Designing a minibinder for an ENTH domain-containing protein

This site poses a problem of mixed chemistry. Its mostly helical surface sets aromatic and aliphatic side chains among charged ones, so a binder has to cover oily patches without leaving polar groups buried and unpaired. The target is an ENTH domain-containing protein from Pentapetalae, and the binder is a three-helix protein of 63 residues.

Target sequence: MGRLWKRASGALKDRNSILAASLARKTAHRHPEVELSVIKATSHDDTKVDYDAARVVFRLICTSPVCFRAFLWALSHRMERTCSWAVALKGVILMHGALGCDSKAVRTIGRLPFDLSSFSDGHGNPKKRWGFNDFVRAYYAFVDQKSALMLITL

Starting binder: SSSEEKRRVLRELASRSGKRLSAELIDQIEDFVYDFPEFLDPEAFEELRELLEELRRAARRRD

Predicted structure:
């Protein structure tokens, strides 16, 4: 019951996010194609990763500063709204990979544009929840400091 | 060097965060995370592995 309900609830949230992104107007910071790929790459599904979506994200952001800024917006929007450790962890991994792109835009962002230092997932087994919460916070802190160091060492 | 600065940062973060992690829980996190290597570059993947290793060391030092 709980696992099936959590899985169904997460899938519904992802469907709603995809729909909202599909209906959004393209603006200077909002690109539906980037946003959709970010949502898919950071799904609530804690049993797998959408590698195809992640590859699309990296191709777009490593070759386009405009797409990179759209990625930062889309990822920040998702990270600041999530209570899911799976979404948060996938988001930090995606950000960590993004710092590997060889571009001036990436090397100069400084601090990350979202804050997971107080991240908390209140769902599921308390022991697992505490571990994943602590790991998400630690990993976020590392990636944030790496991003800041990249700017300072220019 | 920037490599030494990264190690120092990893150790500091692991020391603060490792107080509540067990080896069994770190193993579960590793199992989940190792599904990601295909889209991280080698440096990013190694840094993630180093963080997990430092967390394990910090968890052992508490005991």
């Amino acid at each position: 019951m709980g696992r099936l309900w959590k899985r169904a609830s997460g899938a519904l949230k992802d469907r709603n996010s995809i729909l909202a992104a599909s209906l959004a107007r393209k603006t200077a910071h909002r690109h539906p194609e980037v946003e959709l790929s970010v949502i898919k790459a950071t799904s609530h599904d804690d049993t797998k990763v959408d590698y195809d979506a992640a590859r699309v994200v990296f191709r777009l952001i490593c070759t386009s500063p405009v797409c990179f800024r759209a990625f930062l917006w889309a990822l920040s929007h998702r990270m600041e709204r999530t209570c899911s450790w799976a979404v948060a962890l996938k988001g930090v991994i995606l950000m960590h990979g993004a710092l590997g792109c060889d571009s001036k835009a990436v090397r100069t962002i400084g601090r990350l544009p979202f804050d997971l230092s107080s991240f908390s997932d209140g769902h599921g087994n308390p022991k697992k929840r505490w571990g994943f919460n602590d790991f998400v916070r630690a990993y976020y802190a590392f990636v944030d400091q790496k991003s800041a160091l990249m700017l300072i060492t220019l | 060097s920037s490599s030494e600065e990264k190690r120092r940062v990893l150790r500091e973060l692991a020391s603060r965060s490792g107080k509540r992690l067990s080896a069994e829980l770190i193993d579960q996190i590793e199992d989940f995370v190792y599904d990601f290597p295909e889209f991280l570059d080698p440096e990013a993947f190694e840094e993630l592995r180093e963080l997990l290793e430092e967390l394990r060391r910090a968890a052992r030092r508490r005991d």

Every structure here is computed, and every effect on binding is judged from the predicted interface, not measured. Each trial edits the baseline, the best binder so far, and is compared with it. Edits carry forward only when a variant becomes the new baseline.

1. Is binding lost with I29V and L48S? Prediction: yes, it declines sharply. In the baseline, Ile29 in helix 2 rests on the target's Phe132 and Phe135, and Leu48 in helix 3 on its Tyr139. The variant has no reliable bound structure. Both edits remove nonpolar bulk from aromatic partners, and either could be responsible.

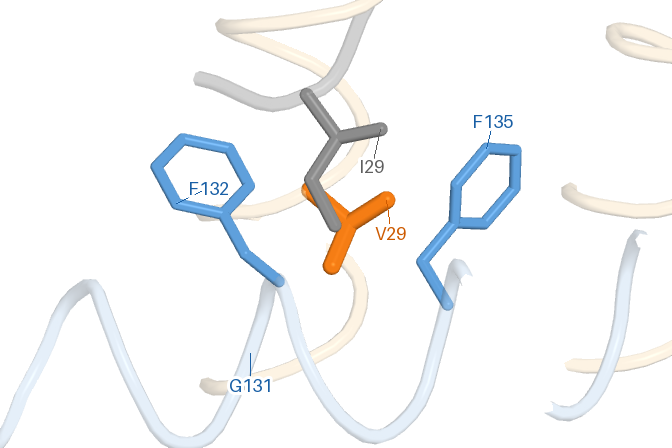
I29V near the target's Gly131, Phe132 and Phe135, with the old side chain gray, the new one orange and the target's residues blue. In every panel, a dashed line is a polar contact in that particular model; some don't hold up in repeat predictions, and the text doesn't count them.

2. Would a variant with K6R and L51I outcompete the baseline? Prediction: no, it plausibly loses by a wide margin. Lys6 in helix 1 only grazes the target's Phe142, while Leu51 in helix 3 lies against its Phe135 and Tyr139. The variant finds no convincing placement. Isoleucine branches nearer the backbone and may fit poorly, but the edits cannot be separated.

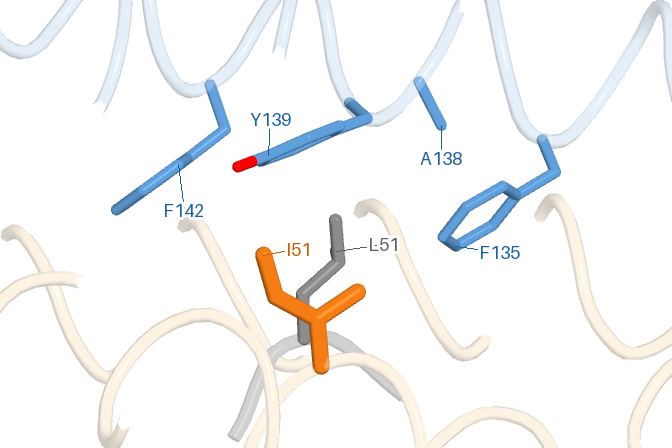
L51I near the target's Phe135, Tyr139 and Phe142.

3. Should K6E be prioritized when choosing binders to make? Prediction: no, binding falls. Glu6 trades a glancing contact with the target's Phe142 for a salt bridge to its Lys146, and the binder's Leu25 gains the target's Phe132. These gains do not explain the decline.

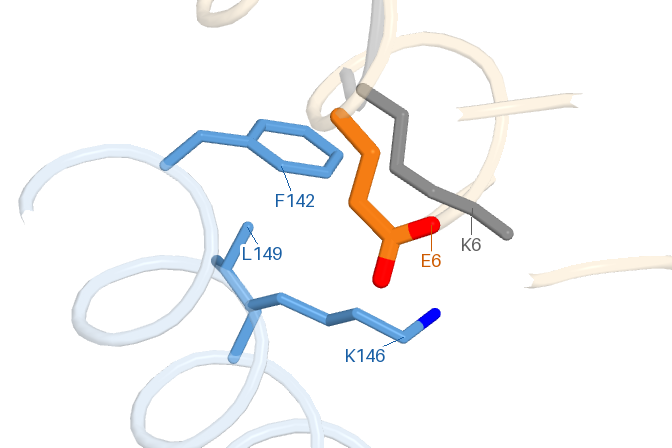
K6E near the target's Phe142, Lys146 and Leu149.

4. Is L13P positive, negative or null for affinity? Prediction: most likely strongly negative. Leu13 covers the target's Ala141 and Phe142, and with proline no dependable complex emerges. Proline lacks a backbone NH to donate, so it probably distorts helix 1 as well as removing packing.

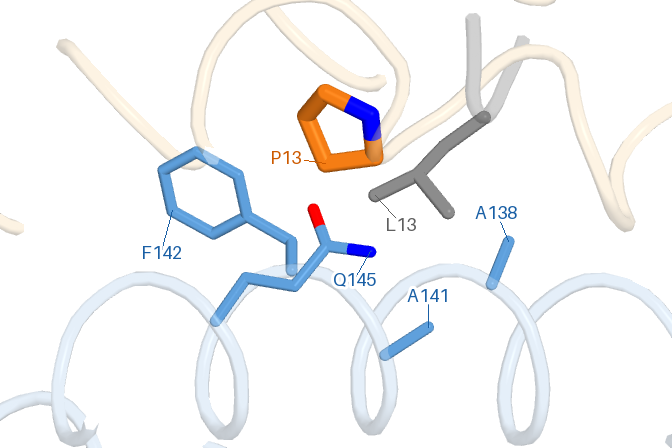
L13P near the target's Ala138, Ala141 and Phe142.

5. True or false: would L13I and F39I cost some binding? Prediction: false, binding gains greatly, and this becomes the baseline. Ile13 keeps the target's Ala141 and Phe142 and adds Ala138. In helix 2, Ile39 retains the target's Ala54 and Ile93 but gives up the ring's contacts with Val49, Tyr51 and Phe58. The binder's Leu51 also leaves the target's Phe135. Fit may matter more than reach, though neither edit can take sole credit.

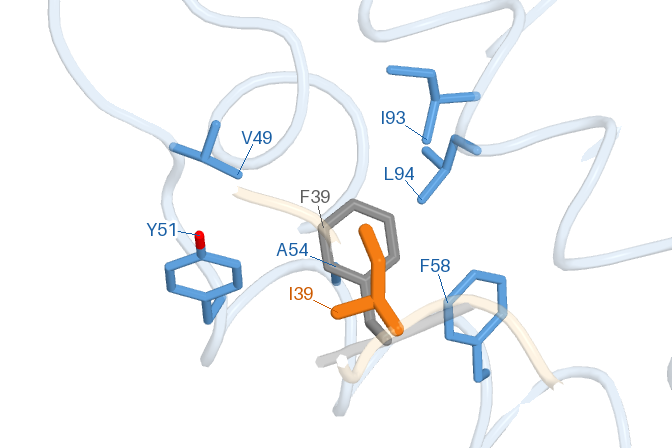
F39I near the target's Val49, Tyr51, Ala54, Phe58 and Ile93.

6. True or false: does L51S strengthen binding? Prediction: false, it gets much weaker. The binder's Leu51 leans on the target's Tyr139, and the serine variant cannot be placed with confidence. A small hydroxyl side chain is probably a poor cover for that ring.

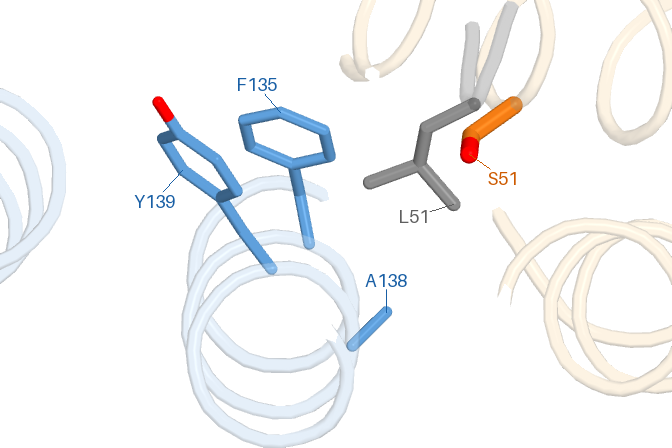
L51S laid onto the earlier design's pose, near the target's Phe135, Ala138 and Tyr139.

7. Is binding lost with V33A? Prediction: yes, it declines. Val33 in helix 2 touches the target's Phe135, whereas alanine makes no lasting contact and seems too short. The binder's Ile39 picks up the target's Phe58, apparently without making up the loss.

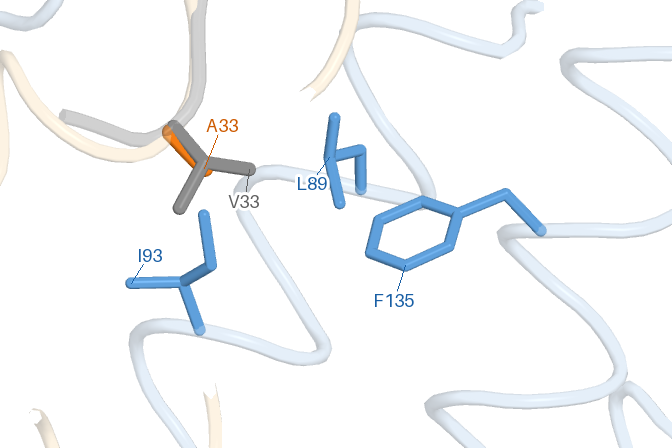
V33A near the target's Leu89, Ile93 and Phe135.

8. Would the I29V variant outcompete the baseline? Prediction: plausibly not; they look evenly matched. Valine is one carbon smaller but still meets the target's Phe132 and Phe135. This points to L48S as the trouble in trial 1, although the baseline has since changed.

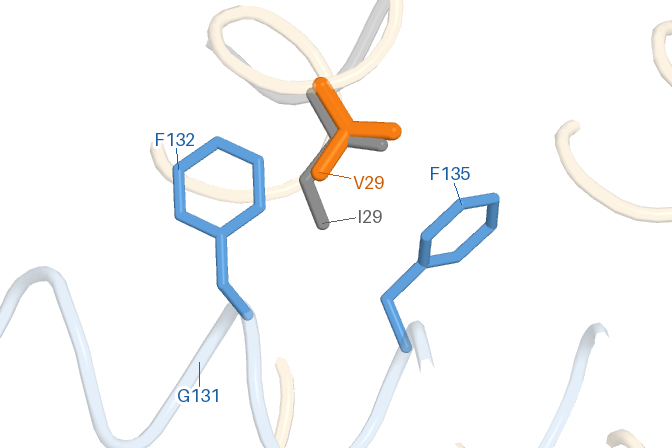
I29V near the target's Gly131, Phe132 and Phe135.

9. Should I13V with L51I be prioritized? Prediction: no, binding falls steeply. Val13 keeps the target's Ala138 and Ala141 but no longer reaches Phe142. Ile51 keeps the target's Tyr139 and adds Phe142, while the binder's Val33 gains the target's Leu89. L51I has now accompanied two large declines, which makes it suspect, but the shorter Val13 may also contribute.

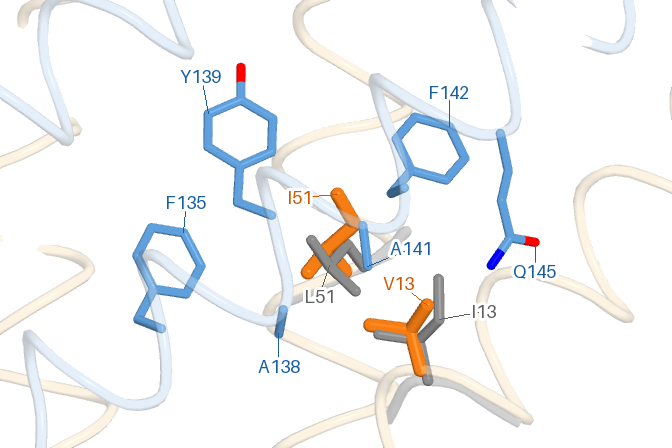
I13V and L51I near the target's Ala138, Tyr139, Ala141 and Phe142.

10. Are R20N and V33Y together positive, negative or null for affinity? Prediction: negative, most likely. In the loop after helix 1, Arg20 forms a salt bridge with the target's Asp134 but lies close to its like-charged Arg137. Asn20 instead hydrogen-bonds to Asp134 and touches the target's Trp130. Tyr33 loses valine's contact with the target's Phe135, perhaps because its ring does not fit. Either change could carry the cost.

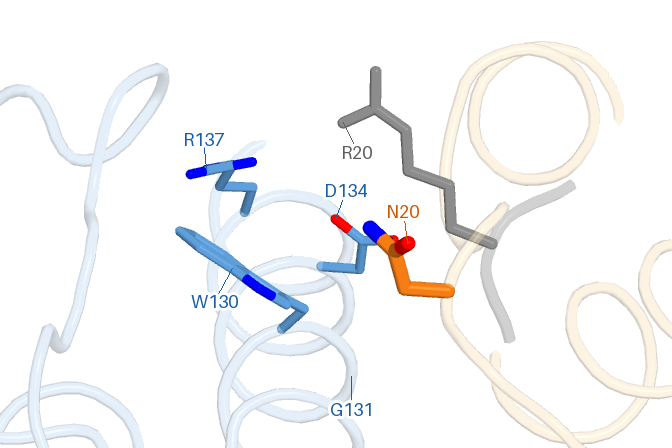
R20N near the target's Trp130, Asp134 and Arg137.

11. True or false: would S3P and I13L cost some binding? Prediction: true, some is lost. Neither residue at binder position 3 holds a target contact. Restoring Leu13 drops the target's Ala138, while the binder's Leu51 regains the target's Phe135. This suggests isoleucine suits position 13 better, though an effect of proline on helix 1 cannot be excluded.

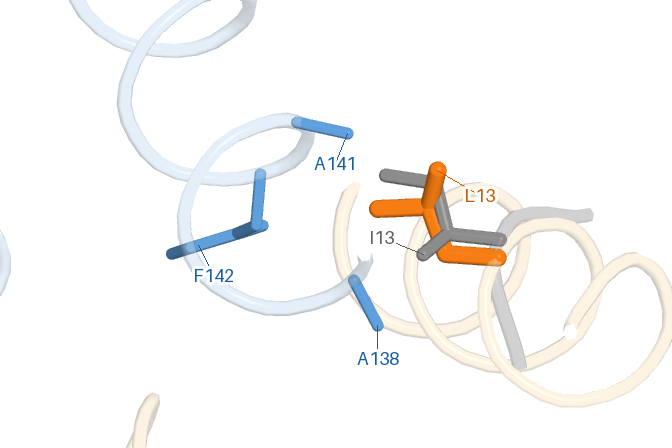
I13L near the target's Ala138, Ala141 and Phe142.

12. True or false: does R20N alone strengthen binding? Prediction: true, it improves, and this becomes the baseline. Asn20 replaces the salt bridge to the target's Asp134 with hydrogen bonds, including one through the backbone, and rests on its Trp130. The binder's Lys19 adds a backbone hydrogen bond to Asp134, and its Leu21 reaches the target's Phe135. A neutral amide probably satisfies the carboxylate without repelling the target's Arg137. The decline in trial 10 therefore traces to V33Y.

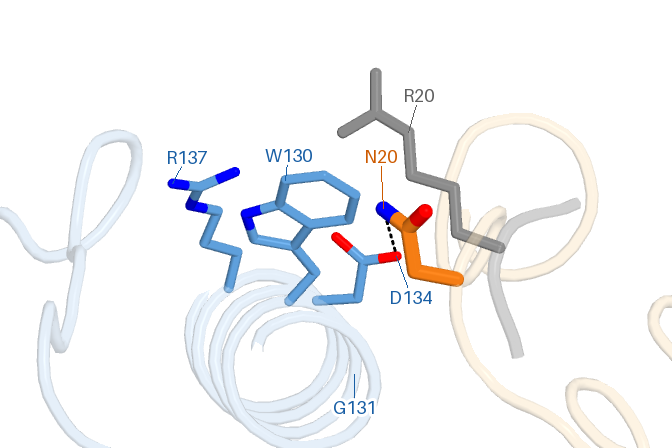
R20N near the target's Trp130, Gly131, Asp134 and Arg137.

13. Is binding lost with F36L? Prediction: no, it is gained, and this becomes the baseline. Leu36 in helix 2 keeps the target's Tyr51 and Ile93 but releases Val49. The binder's Phe32 now reaches the target's Lys48 and Val49, while its Leu40 loses Ile93. The smaller side chain may leave room for the neighboring ring to settle.

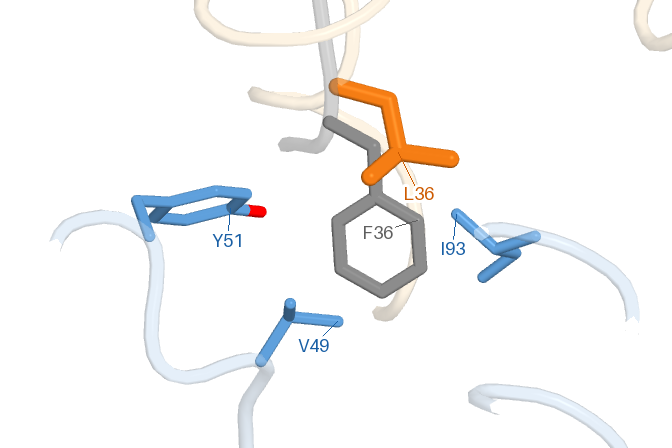
F36L near the target's Val49, Tyr51 and Ile93.

14. Would a variant with V9I and R57E outcompete the baseline? Prediction: plausibly not; they look level. Ile9 in helix 1 meets the target's Gln145 just as valine does. The charge reversal in helix 3 falls at a position with no persistent target contact.

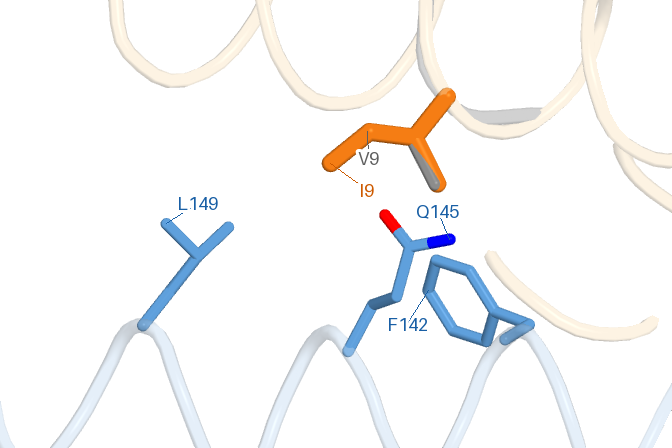
V9I near the target's Phe142, Gln145 and Leu149.

15. Should K6L be prioritized? Prediction: there is no particular reason to, as binding is about unchanged. Leu6 keeps lysine's contact with the target's Phe142 and adds Lys146 and Leu149. However, the binder's Lys19 and Asn20 lose their backbone hydrogen bonds to the target's Asp134, and its Leu21 leaves that residue. Gains and losses may cancel.

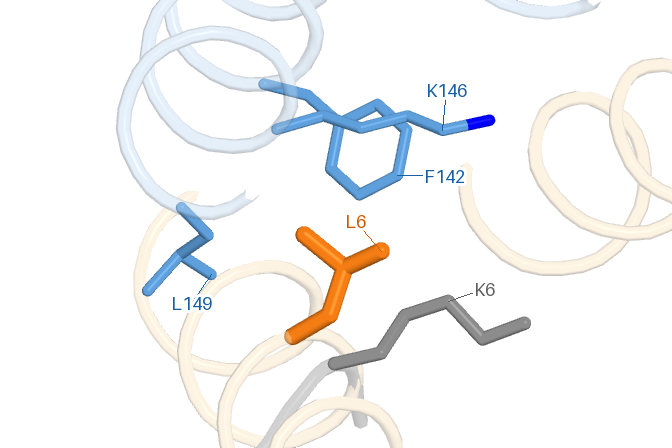
K6L near the target's Phe142, Lys146 and Leu149.

16. Is D41H positive, negative or null for affinity? Prediction: null, most likely. Asp41, in the loop before helix 3, just brushes the target's Gly100, and histidine holds no contact. The binder's Ile39 also slips off the target's Ala54. Position 41 appears peripheral.

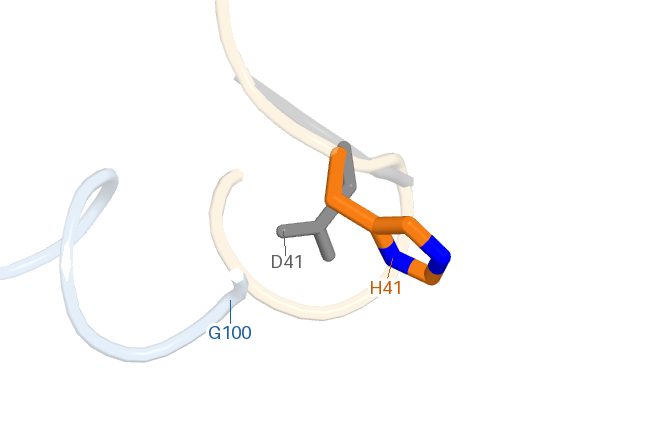
D41H near the target's Gly100.

17. True or false: would L55Y cost some binding? Prediction: true, a great deal. Tyr55 in helix 3 keeps leucine's contact with the target's Phe135 and adds Ala138, and the binder's Leu48 and Leu51 also reach Phe135. Yet the binder's Glu5 and Val9 lose the target's Leu149 and Gln145, and its Lys19 loses the bond to Asp134. The bulky ring may wedge helix 1 away.

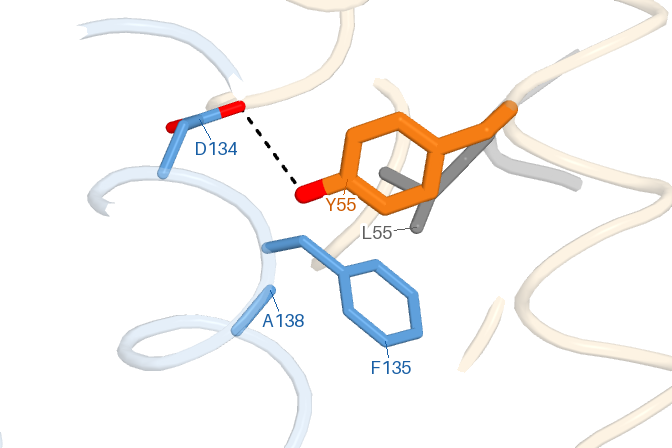
L55Y near the target's Asp134, Phe135 and Ala138.

18. True or false: do L10R and L52F strengthen binding? Prediction: false, it gets weaker. Arg10 in helix 1 still meets the target's Phe142, and Phe52 in helix 3 its Phe135. The binder's Asp35 gains a backbone hydrogen bond to the target's Tyr51, while its Leu25 loses the target's Lys128. Charge on an oily patch or crowding could be the cause, but the contacts do not settle it.

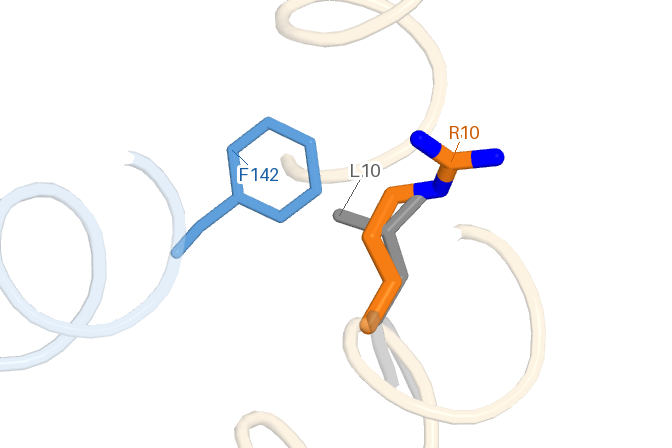
L10R near the target's Phe142.

19. Is binding lost with V9L? Prediction: no, it is preserved. Leu9 keeps the target's Gln145 and extends to Phe142 without evident benefit. Together with trial 14, this suggests a position tolerant of different aliphatic shapes.

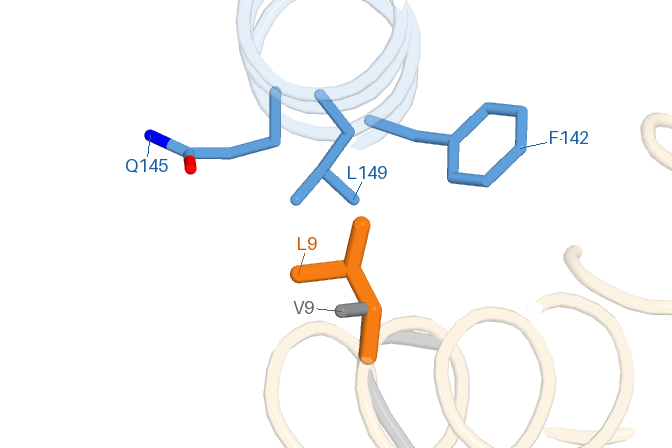
V9L near the target's Phe142, Gln145 and Leu149.

The best design overall comes from trial 13. It carries L13I, R20N, F36L and F39I, and its predicted binding is far better than that of the starting binder.

Final binder: SSSEEKRRVLREIASRSGKNLSAELIDQIEDFVYDLPEILDPEAFEELRELLEELRRAARRRD

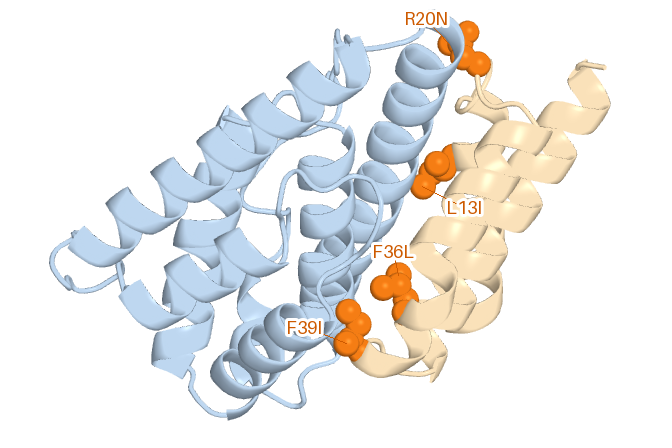
The final complex, with the target pale blue, the binder pale orange and the side chains that differ from the start as orange spheres.

The predictions favor medium-sized aliphatic side chains over the target's Phe135, Tyr139 and Phe142. On the binder, that means isoleucine at 13, isoleucine or valine at 29, valine at 33, and leucine at 51 and 55. Leucine also looks the safer choice at 10, 48 and 52, though these were changed only in paired edits.

Around the target's Tyr51, the favored binder has Leu36 and Ile39 beside a broadly packed Phe32. Near the target's Asp134 and Arg137, neutral Asn20 is preferred to arginine. The binder's Glu38 and Glu47 pair with the target's Arg55 and Lys146, but their contributions are untested. Binder positions 9, 41 and 57 appear tolerant.

The predictions disfavor proline at binder position 13, glutamate at 6, alanine at 33, serine at 51, and tyrosine at 33 or 55. An extra contact is not enough to improve predicted binding, so judge each side chain by what happens across the whole interface.